The site on the bacterial S4 domain protein YaaA poses a problem of mixed chemistry. Acidic and basic side chains lie among amides and hydrophobic groups, spread over helices, strands and loops. An antibody has to cover the greasy parts while finding a partner for any polar group it buries.

Target sequence: MKLKIHTDYITLGQLLKKGDLIQSGGEAKGYLNSVEVLVNGEKDQRRGRKIRPGDVVETNGVRIEVE

Starting antibody Fv: VH: QVQLVQSGAEVKKPGASVKVSCKASGYTFTSHTIHWVRQAPGQGLEWIGKINLIFARTHFNQKFEDRATLTVDRSTSTVYMELSSLRSEDTAVYYCAKTEVINLLYWGQGTTVTVSS VL: DIQMTQSPSSLSASVGDRVTITCRTSGNIYGDLAWYQQKPGKAPKLLIYNADSLADAVPSRFSGSGSGTDYTLTISSLQPEDFATYYCQHPDSSSRTFGGGTKVEIK

Folding the sequences together gives this model.
């Protein structure tokens, strides 16, 4: 599924919130510590990881194409 | 394959409570958000609330905040929606739905709740 | 919080007609809008997400457009199976409200 963003980037924590995977930014560390997240096929647990148009995030059976 | 299977129809009197179940399969249960949406006869869709399954954190439409409760049983992959102090206007079909990303892609079959004297 | 105003509330159309349904929002939602189709006795089905992206297995006669506060669902050539109620939704609002719905009926 595709996710449109309105800025040059969003953080991985913001993407998790926008993707309805967490309810607040404070939950991002808990999610990232318990659920595997791949950014462009590589593991990433940093809530501050910058996600840009063209990036692909995969987590817990969902694939998010950012645009 | 994601499936959401809801409990059967309920008939309640005003003032009672109802508890509807939504059993999820075909995905990792704890990593997703389950939403509840209702539809009164001849009316539109009305969002009730959601539960984040990692933290059991809930958010509600303000209209339901005082009467709705969402809980999860992770061992059975089941979410429960309880609505208390029922009135005739609570007569509706109640749906659970699962997001993929932010959109409600997977829906349960619906549970009819009838509130009558 | 973002309010959704959907119009018309109902319309009558014939097979083959071009149908246009409008959703207006109380503030800019930056294209973060979904369209759902619901047939009687059935759960809603996602048609369009991100204002203009077709969900899987949705016929190409459905299209979405719009920006800012004005969004449109178009059915280019209405088919018998398209007689249904259509709802818009902005999924990132605090109340996650749906539009009031547009019932498309056979003329």
């Amino acid at each position: 599924m595709k996710l449109k963003i309105h800025t040059d980037y969003i953080t991985l924590g913001q993407l998790l919130k926008k993707g309805d995977l967490i309810q607040s930014g404070g939950e991002a560390k808990g999610y990232l510590n318990s659920v595997e997240v791949l950014v462009n096929g590589e593991k990433d647990q940093r809530r501050g990881r910058k996600i840009r148009p063209g990036d692909v995030v995969e987590t817990n059976g969902v694939r998010i194409e950012v645009e | 394959q994601v499936q959401l299977v809801q409990s059967g129809a309920e008939v309640k009197k005003p003032g009672a409570s109802v508890k509807v179940s939504c059993k999820a399969s075909g995905y990792t249960f704890t990593s997703h958000t389950i939403h509840w949406v209702r539809q009164a006869p001849g009316q539109g869709l009305e969002w009730i609330g959601k539960i984040n399954l990692i933290f059991a954190r809930t958010h509600f439409n303000q209209k339901f905040e005082d009467r709705a409760t969402l809980t999860v049983d992770r061992s059975t992959s089941t979410v429960y929606m309880e609505l208390s102090s029922l009135r005739s206007e609570d007569t509706a079909v109640y749906y659970c739905a699962k997001t993929e990303v932010i959109n409600l892609l997977y829906w349960g079959q619906g549970t009819t709740v009838t509130v009558s004297s | 919080d973002i309010q959704m105003t959907q119009s018309p509330s109902s319309l009558s159309a014939s097979v083959g007609d071009r149908v246009t349904i409008t959703c207006r929002t109380s503030g800019n939602i930056y294209g973060d809008l979904a369209w759902y189709q619901q047939k009687p006795g059935k759960a809603p089905k996602l048609l369009i997400y991100n204002a203009d992206s077709l969900a899987d297995a949705v016929p190409s006669r459905f299209s979405g457009s719009g920006s800012g506060t004005d969004y449109t669902l178009t059915i280019s050539s209405l088919q018998p199976e398209d007689f249904a109620t259509y709802y818009c939704q902005h999924p990132d609002s605090s109340s996650r409200t749906f539009g009031g719905g547009t019932k498309v009926e056979i003329k």

All structures and outcomes here were predicted computationally, with no experimental check. Numbering runs sequentially along each chain, rather than by an antibody scheme. Each mutant was built on the best design so far, called the template, and compared with it. The first template had no reliably predicted binding position.

## Mutant 1: position 55

On this prediction, heavy-chain Phe55Leu in CDR-H2 made binding weaker. It exchanged an aromatic ring for a smaller branched side chain, but neither version settled convincingly on the target, so contacts could not explain the result. The template stayed.

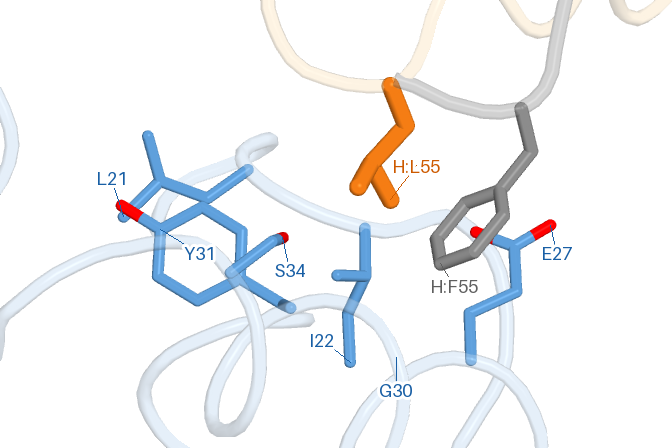
Heavy-chain Phe55Leu with target Glu27, Gly30 and Tyr31, showing the old side chain in gray, the new one in orange and target residues in blue. In every panel, a dashed line is a polar contact in that particular model; the description keeps to bonds found in a majority of the models.

## Mutant 2: CDR-H3 and CDR-L1

Grafting heavy-chain Thr99Tyr and light-chain Tyr30Lys and Asp32Gln onto the template loosened its predicted grip. The set added bulk to CDR-H3 and made CDR-L1 more positive. With the placement still uncertain, no single cause could be identified, and all three were dropped.

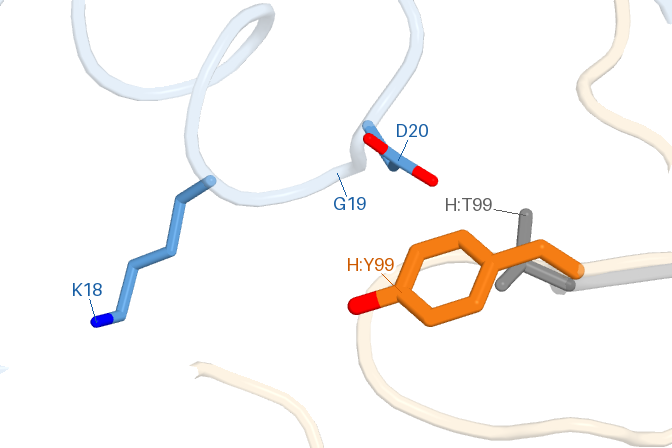
Heavy-chain Thr99Tyr with target Lys18, Gly19 and Asp20.

## Mutant 3: CDR-H1 and CDR-L2

Binding-wise, the mutant carrying heavy-chain Ser31Thr and Thr33Tyr with light-chain Asn50Asp was predicted to be impaired. Two CDR-H1 side chains grew and CDR-L2 gained a negative charge. Again there was no dependable complex to interpret, and the template stayed.

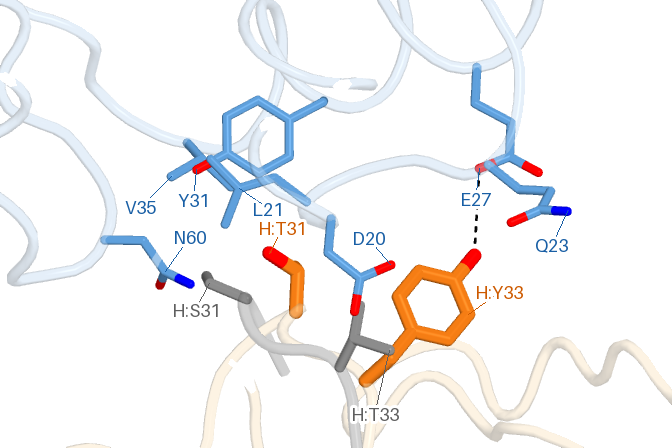
Heavy-chain Thr33Tyr and Ser31Thr with target Asp20, Gln23, Tyr31 and Asn60.

## Mutant 4: position 33

When heavy-chain Thr33Asn was applied to CDR-H1, predicted binding went up. The antibody now took a definite position on the target. Asn33 lay against target Asp20 and hydrogen-bonded to both its backbone and its side chain, as well as to target Gln23.

An amide can donate and accept hydrogen bonds at once, and it reaches farther than the hydroxyl of threonine. That probably let it engage several neighboring polar groups. This mutant became the template.

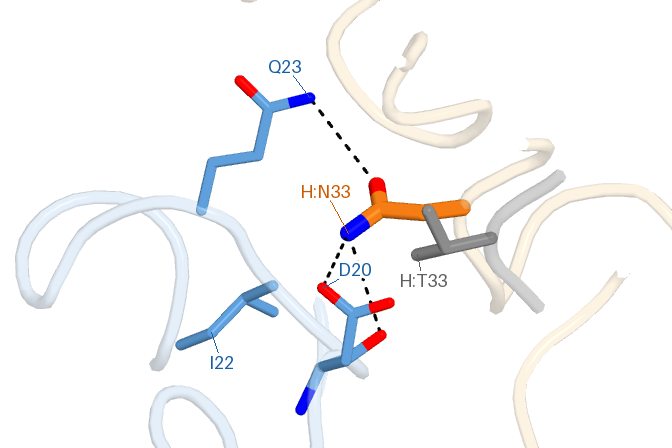
Heavy-chain Thr33Asn with target Asp20, Ile22 and Gln23.

## Mutant 5: CDR-H2 and CDR-H3

Heavy-chain Arg57Thr, Glu100Gln and Ile102Val together appeared to improve modelled binding. In CDR-H2, Arg57 had formed a salt bridge with target Glu27. Thr57 replaced this with a hydrogen bond and close packing, and kept the backbone hydrogen bond to target Gln23.

In CDR-H3, Glu100 had rested on target Met1 and Val62, whereas Gln100 rested on Val62 alone. Ile102 had packed against target Lys18 and Gly19, which Val102 only grazed, along with Leu3 and Asp20.

New hydrogen bonds also ran from the heavy-chain Ser31 backbone to target Asn60, from heavy-chain Lys50 to target Gln23, and from heavy-chain Asn52 to the target Leu21 backbone. The shorter side chains may have let the loops seat better, though no one mutation could take the credit. All three were carried forward.

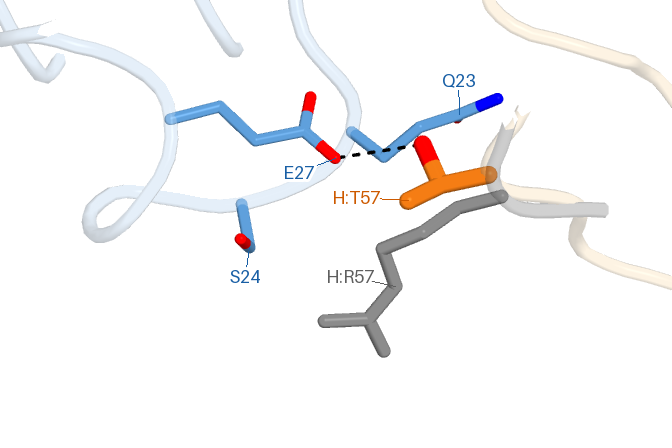
Heavy-chain Arg57Thr with target Gln23, Ser24 and Glu27.

## Mutant 6: the heavy-chain loops

On this prediction, heavy-chain His32Tyr, Phe55Gln and Thr99Ser made binding much weaker. In the template, His32 in CDR-H1 had brushed target Leu21, Asn60 and Val62. Phe55 had covered target Glu27, Gly30 and Tyr31, and Thr99 had packed against and hydrogen-bonded to target Asp20.

The mutant could no longer be placed reliably. Trading a ring on a helix face for a flexible amide was one plausible cost, but the three effects could not be separated. None was kept.

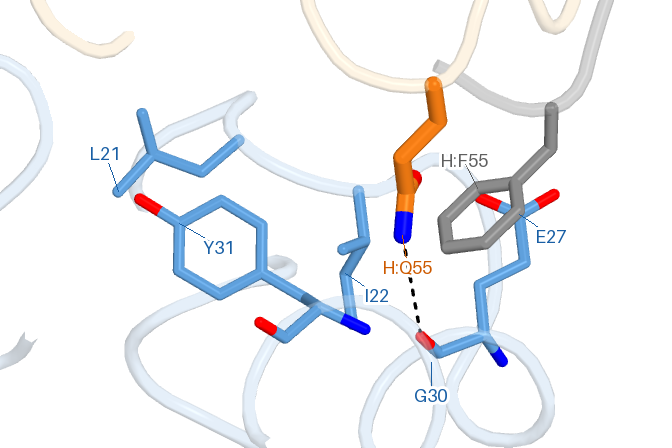
Heavy-chain Phe55Gln with target Glu27, Gly30 and Tyr31.

## Mutant 7: CDR-H2 and the framework

Adding heavy-chain Ile51Val and His59Glu with light-chain Tyr49Trp greatly loosened the predicted grip. The two CDR-H2 residues had made only glancing contact with target Gln23, while the framework residue Tyr49 had packed against target Met1 and Lys2.

No trustworthy binding position remained. The larger indole may have crowded the target's N-terminus, or the new glutamate may have suited this partly acidic surface poorly. The template stayed.

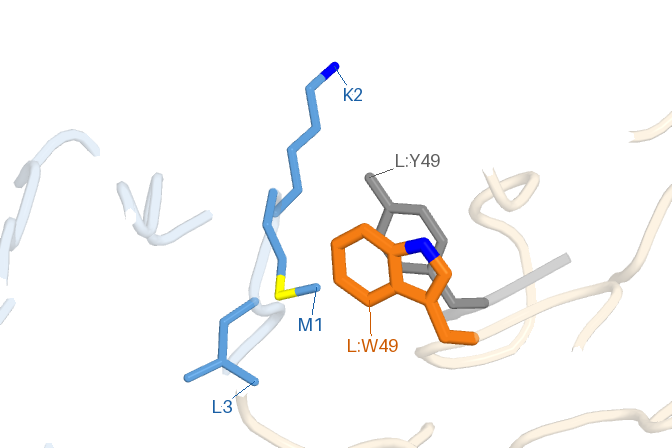
Light-chain Tyr49Trp with target Met1, Lys2 and Leu3.

## Mutant 8: position 33

The heavy-chain Asn33Thr reversion was impaired in predicted binding. Threonine still lay against target Asp20 and bonded to its backbone, but the hydrogen bond to the carboxylate was gone. Heavy-chain Val101 also lost its packing on target Val62.

Position 33 had now been tested alone in both directions, and asparagine won each time. Its ability to reach both parts of the aspartate was the likely reason, and it was retained.

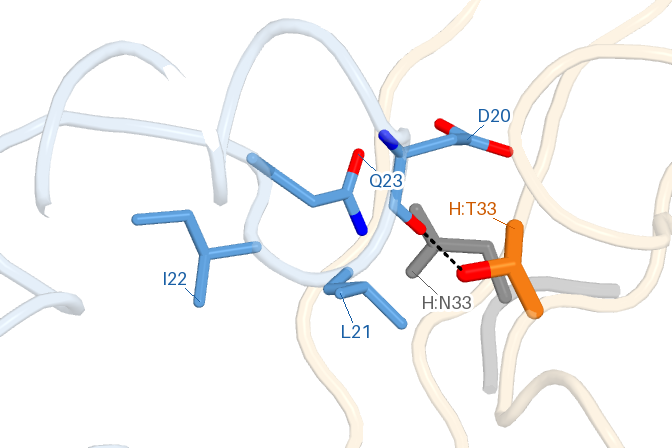
Heavy-chain Asn33Thr with target Asp20, Leu21, Ile22 and Gln23.

## Mutant 9: position 57

With heavy-chain Thr57Tyr, predicted binding went down sharply. Tyrosine still packed on target Glu27, but lost both the hydrogen bond to it and the backbone hydrogen bond to target Gln23. New packing between heavy-chain His59 and that glutamine did not compensate.

Both side chains carry a hydroxyl, but tyrosine holds it much farther out. Size alone was an incomplete explanation, since the long, flexible arginine had kept the backbone bond. The rigid ring probably disturbed the local geometry. Thr57 stayed.

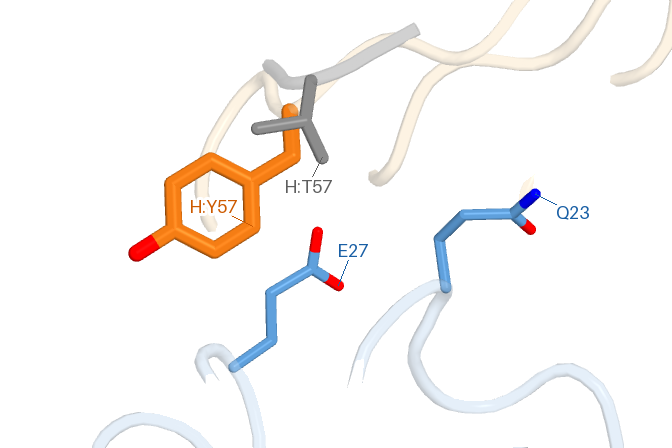
Heavy-chain Thr57Tyr with target Gln23 and Glu27.

## Mutant 10: positions 99 and 30

Heavy-chain Thr99Lys with light-chain Tyr30Leu appeared to impair modelled binding severely. Thr99 had hydrogen-bonded to target Asp20 and Tyr30 had packed on target His6, but the mutant had no well-defined position.

A lysine beside an aspartate looks attractive on paper, yet a salt bridge needs room and the proper geometry. The long side chain may not have fitted, although the light-chain mutation could also have been responsible. Both were discarded.

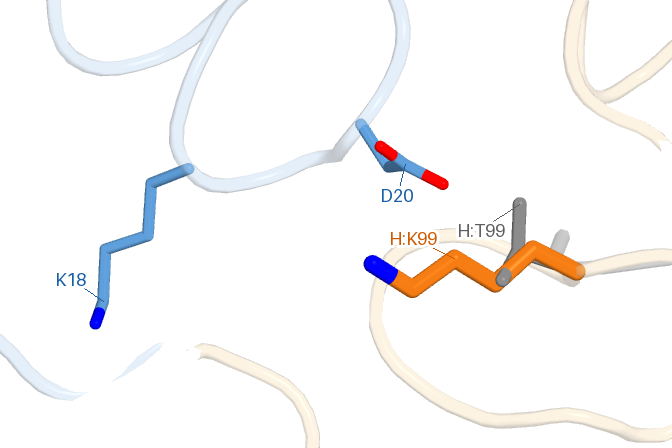
Heavy-chain Thr99Lys with target Lys18 and Asp20.

## Mutant 11: position 31

On this prediction, heavy-chain Ser31Asp weakened binding. Serine had hydrogen-bonded to target Asn60 through both backbone and side chain. Aspartate kept the backbone bond and the packing, but lost the side-chain bond. A carboxylate is costly to strip of water, and this one apparently gained no partner in return. Ser31 stayed.

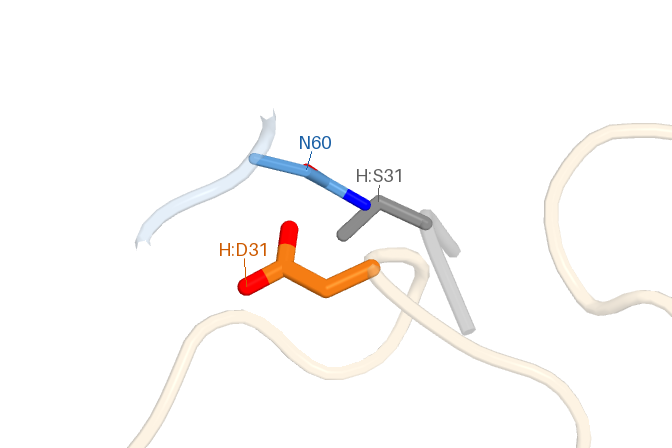
Heavy-chain Ser31Asp with target Asn60.

## Mutant 12: position 100

Putting heavy-chain Gln100Glu into the template left its predicted grip about the same. Glutamine had packed on target Val62, while glutamate only skimmed Val62 and Met1. Neither made a polar bond to the target, which may explain why charge mattered little.

This suggested that the gain in mutant 5 came mainly from its other two mutations. The template kept Gln100.

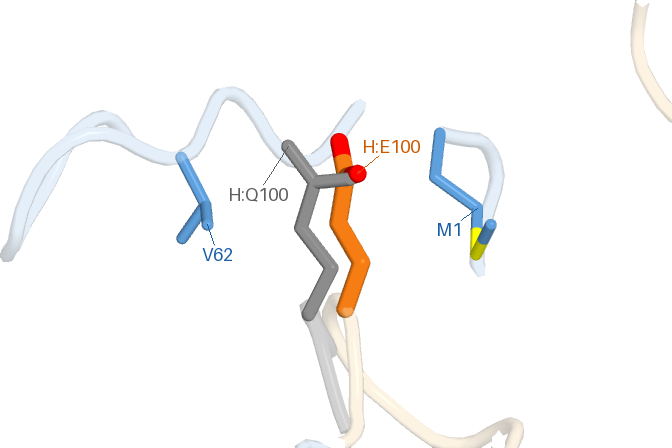
Heavy-chain Gln100Glu with target Met1 and Val62.

## Mutant 13: positions 33 and 55

Binding-wise, the heavy-chain Asn33His and Phe55Ile mutant was predicted to be badly impaired. It altered both the double hydrogen bond to target Asp20 and the aromatic cover over target Glu27, Gly30 and Tyr31, and its placement became uncertain.

Histidine can form hydrogen bonds, but its ring may not reproduce the geometry of an amide, and isoleucine lacks a flat face. Either could have caused the loss. The template stayed.

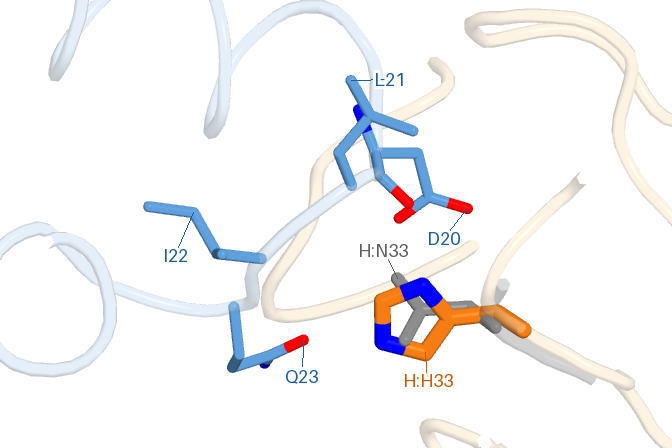
Heavy-chain Asn33His with target Asp20, Leu21, Ile22 and Gln23.

## Mutant 14: positions 54 and 30

When heavy-chain Ile54Leu and light-chain Tyr30Asn were applied, predicted binding rose. In CDR-H2, Ile54 had packed on target Tyr31, whereas Leu54 only lightly touched Tyr31 and Ser34. Heavy-chain Ser31 shifted its packing from target Asn60 to Tyr31.

Light-chain Asn30 kept the packing on target His6 and added a hydrogen bond through its own backbone. A smaller side chain may have let CDR-L1 approach more closely, but neither mutation was tested alone. Both entered the template.

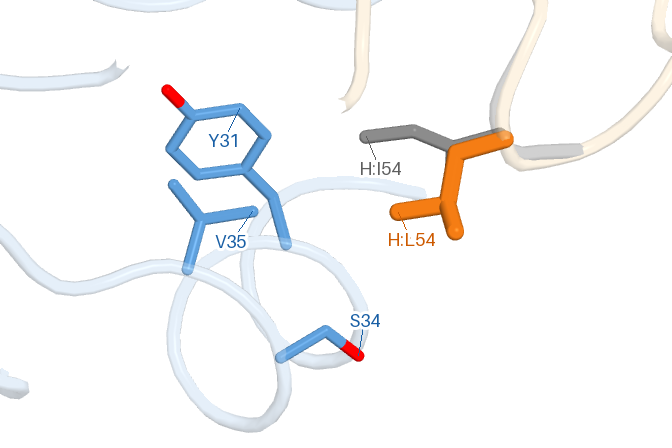
Heavy-chain Ile54Leu with target Tyr31, Ser34 and Val35.

## Mutant 15: positions 30 and 55

Heavy-chain Thr30Ser and Phe55Asp appeared to do heavy damage to modelled binding. Thr30 in CDR-H1 had made only slight contact with target Asn60, while Phe55 had lain across target Glu27, Gly30 and Tyr31.

The mutant gave no credible complex. Aspartate was the likelier culprit, since it removed the ring and put a negative charge where the target presented a glutamate. Neither mutation was kept.

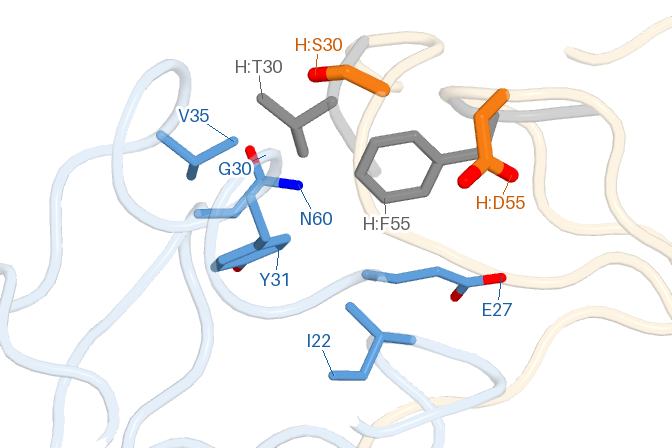
Heavy-chain Phe55Asp and Thr30Ser with target Glu27, Gly30, Tyr31 and Asn60.

## Mutant 16: positions 52 and 99

On this prediction, heavy-chain Asn52Phe and Thr99Tyr made binding far weaker. Asn52 in CDR-H2 had hydrogen-bonded to the target Leu21 backbone and packed on target Gln23. Phe52 lost that bond but spread across target Asp20 through Gln23. Tyr99 still packed on target Asp20, without threonine's hydrogen bond.

Elsewhere, heavy-chain Ser31, His32 and Thr57 lost interactions with target Tyr31, Asn60 and Glu27, respectively. Two added rings may have wedged the surfaces apart, so broader local packing did not mean a better fit. The template stayed.

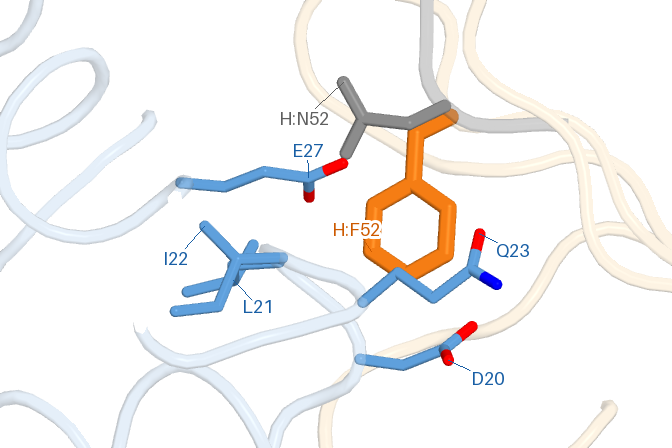
Heavy-chain Asn52Phe with target Asp20, Leu21, Ile22 and Gln23.

## Mutant 17: both chains

Grafting heavy-chain Asn52Leu with light-chain Asp52Asn and Pro91Val onto the template improved its predicted grip. Leu52 gave up the bond to the target Leu21 backbone and packed on target Ile22 and Gln23. In CDR-L2, Asp52Asn removed a salt bridge with target Lys4. Position 91 in CDR-L3 made no persistent target contact before or after.

Heavy-chain Ser31, His59 and Val101 gained packing on target Asn60, Gln23 and Leu3, respectively. Meanwhile Ser31 left target Tyr31, heavy-chain His32 lost its bond to target Asn60, and heavy-chain Asn33 lost packing on target Asp20 but kept its hydrogen bonds.

Leucine may have supplied hydrophobic contact without the bulk of phenylalanine, though these mixed changes did not fully explain the gain. All three mutations were kept.

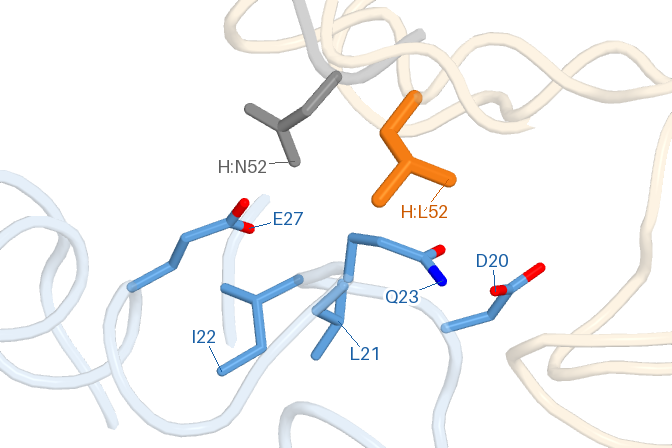
Heavy-chain Asn52Leu with target Leu21, Ile22 and Gln23.

## What the predictions favor

Mutant 17 was the best design overall, with a confidently modelled interface and far better predicted binding than the start. It carried heavy-chain Thr33Asn, Asn52Leu, Ile54Leu, Arg57Thr, Glu100Gln and Ile102Val, plus light-chain Tyr30Asn, Asp52Asn and Pro91Val.

Final sequence: VH: QVQLVQSGAEVKKPGASVKVSCKASGYTFTSHNIHWVRQAPGQGLEWIGKILLLFATTHFNQKFEDRATLTVDRSTSTVYMELSSLRSEDTAVYYCAKTQVVNLLYWGQGTTVTVSS VL: DIQMTQSPSSLSASVGDRVTITCRTSGNINGDLAWYQQKPGKAPKLLIYNANSLADAVPSRFSGSGSGTDYTLTISSLQPEDFATYYCQHVDSSSRTFGGGTKVEIK

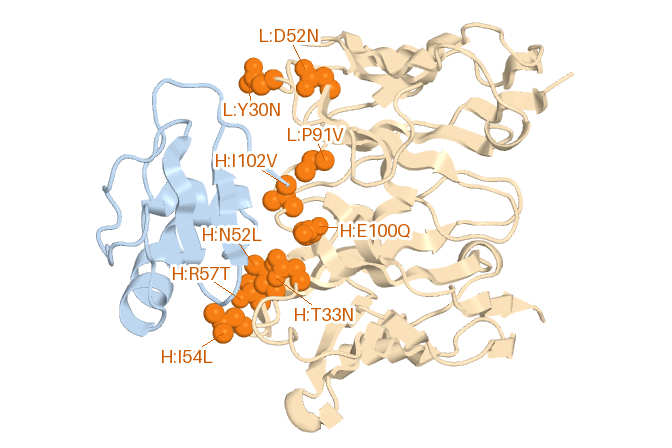
The final complex, with the target pale blue, the antibody pale orange and side chains that differ from the start as orange spheres.

Above all, the predictions favor well-placed polar partners for target Asp20. Heavy-chain Asn33 and His35 hydrogen-bonded to it, while heavy-chain Lys50 and light-chain Arg96 formed salt bridges. The amide at position 33 had the most direct support.

Around that center, they favor hydrophobic cover. Heavy-chain Leu52 met target Ile22 and Gln23, and heavy-chain Leu54 and Phe55 met target Tyr31. Heavy-chain Val101, Val102 and Leu105, with light-chain Leu46 and Tyr49, covered the patch formed by target Met1 and Leu3. Polar residues completed the rim, with heavy-chain Thr30 and Ser31 at target Asn60, light-chain Asn30 at target His6, and light-chain Asp32 paired with target Lys18.

In the heavy chain, the predictions argue against aspartate at 31 and tyrosine at 57, while position 100 tolerated either amide or acid. Every mutant that replaced heavy-chain Phe55 or Thr99 also fared worse, though mostly alongside other mutations. The favored binder keeps compact polar residues at heavy-chain 31, 33, 57 and 99, a ring at 55, and moderately sized hydrophobic side chains at 52 and 54.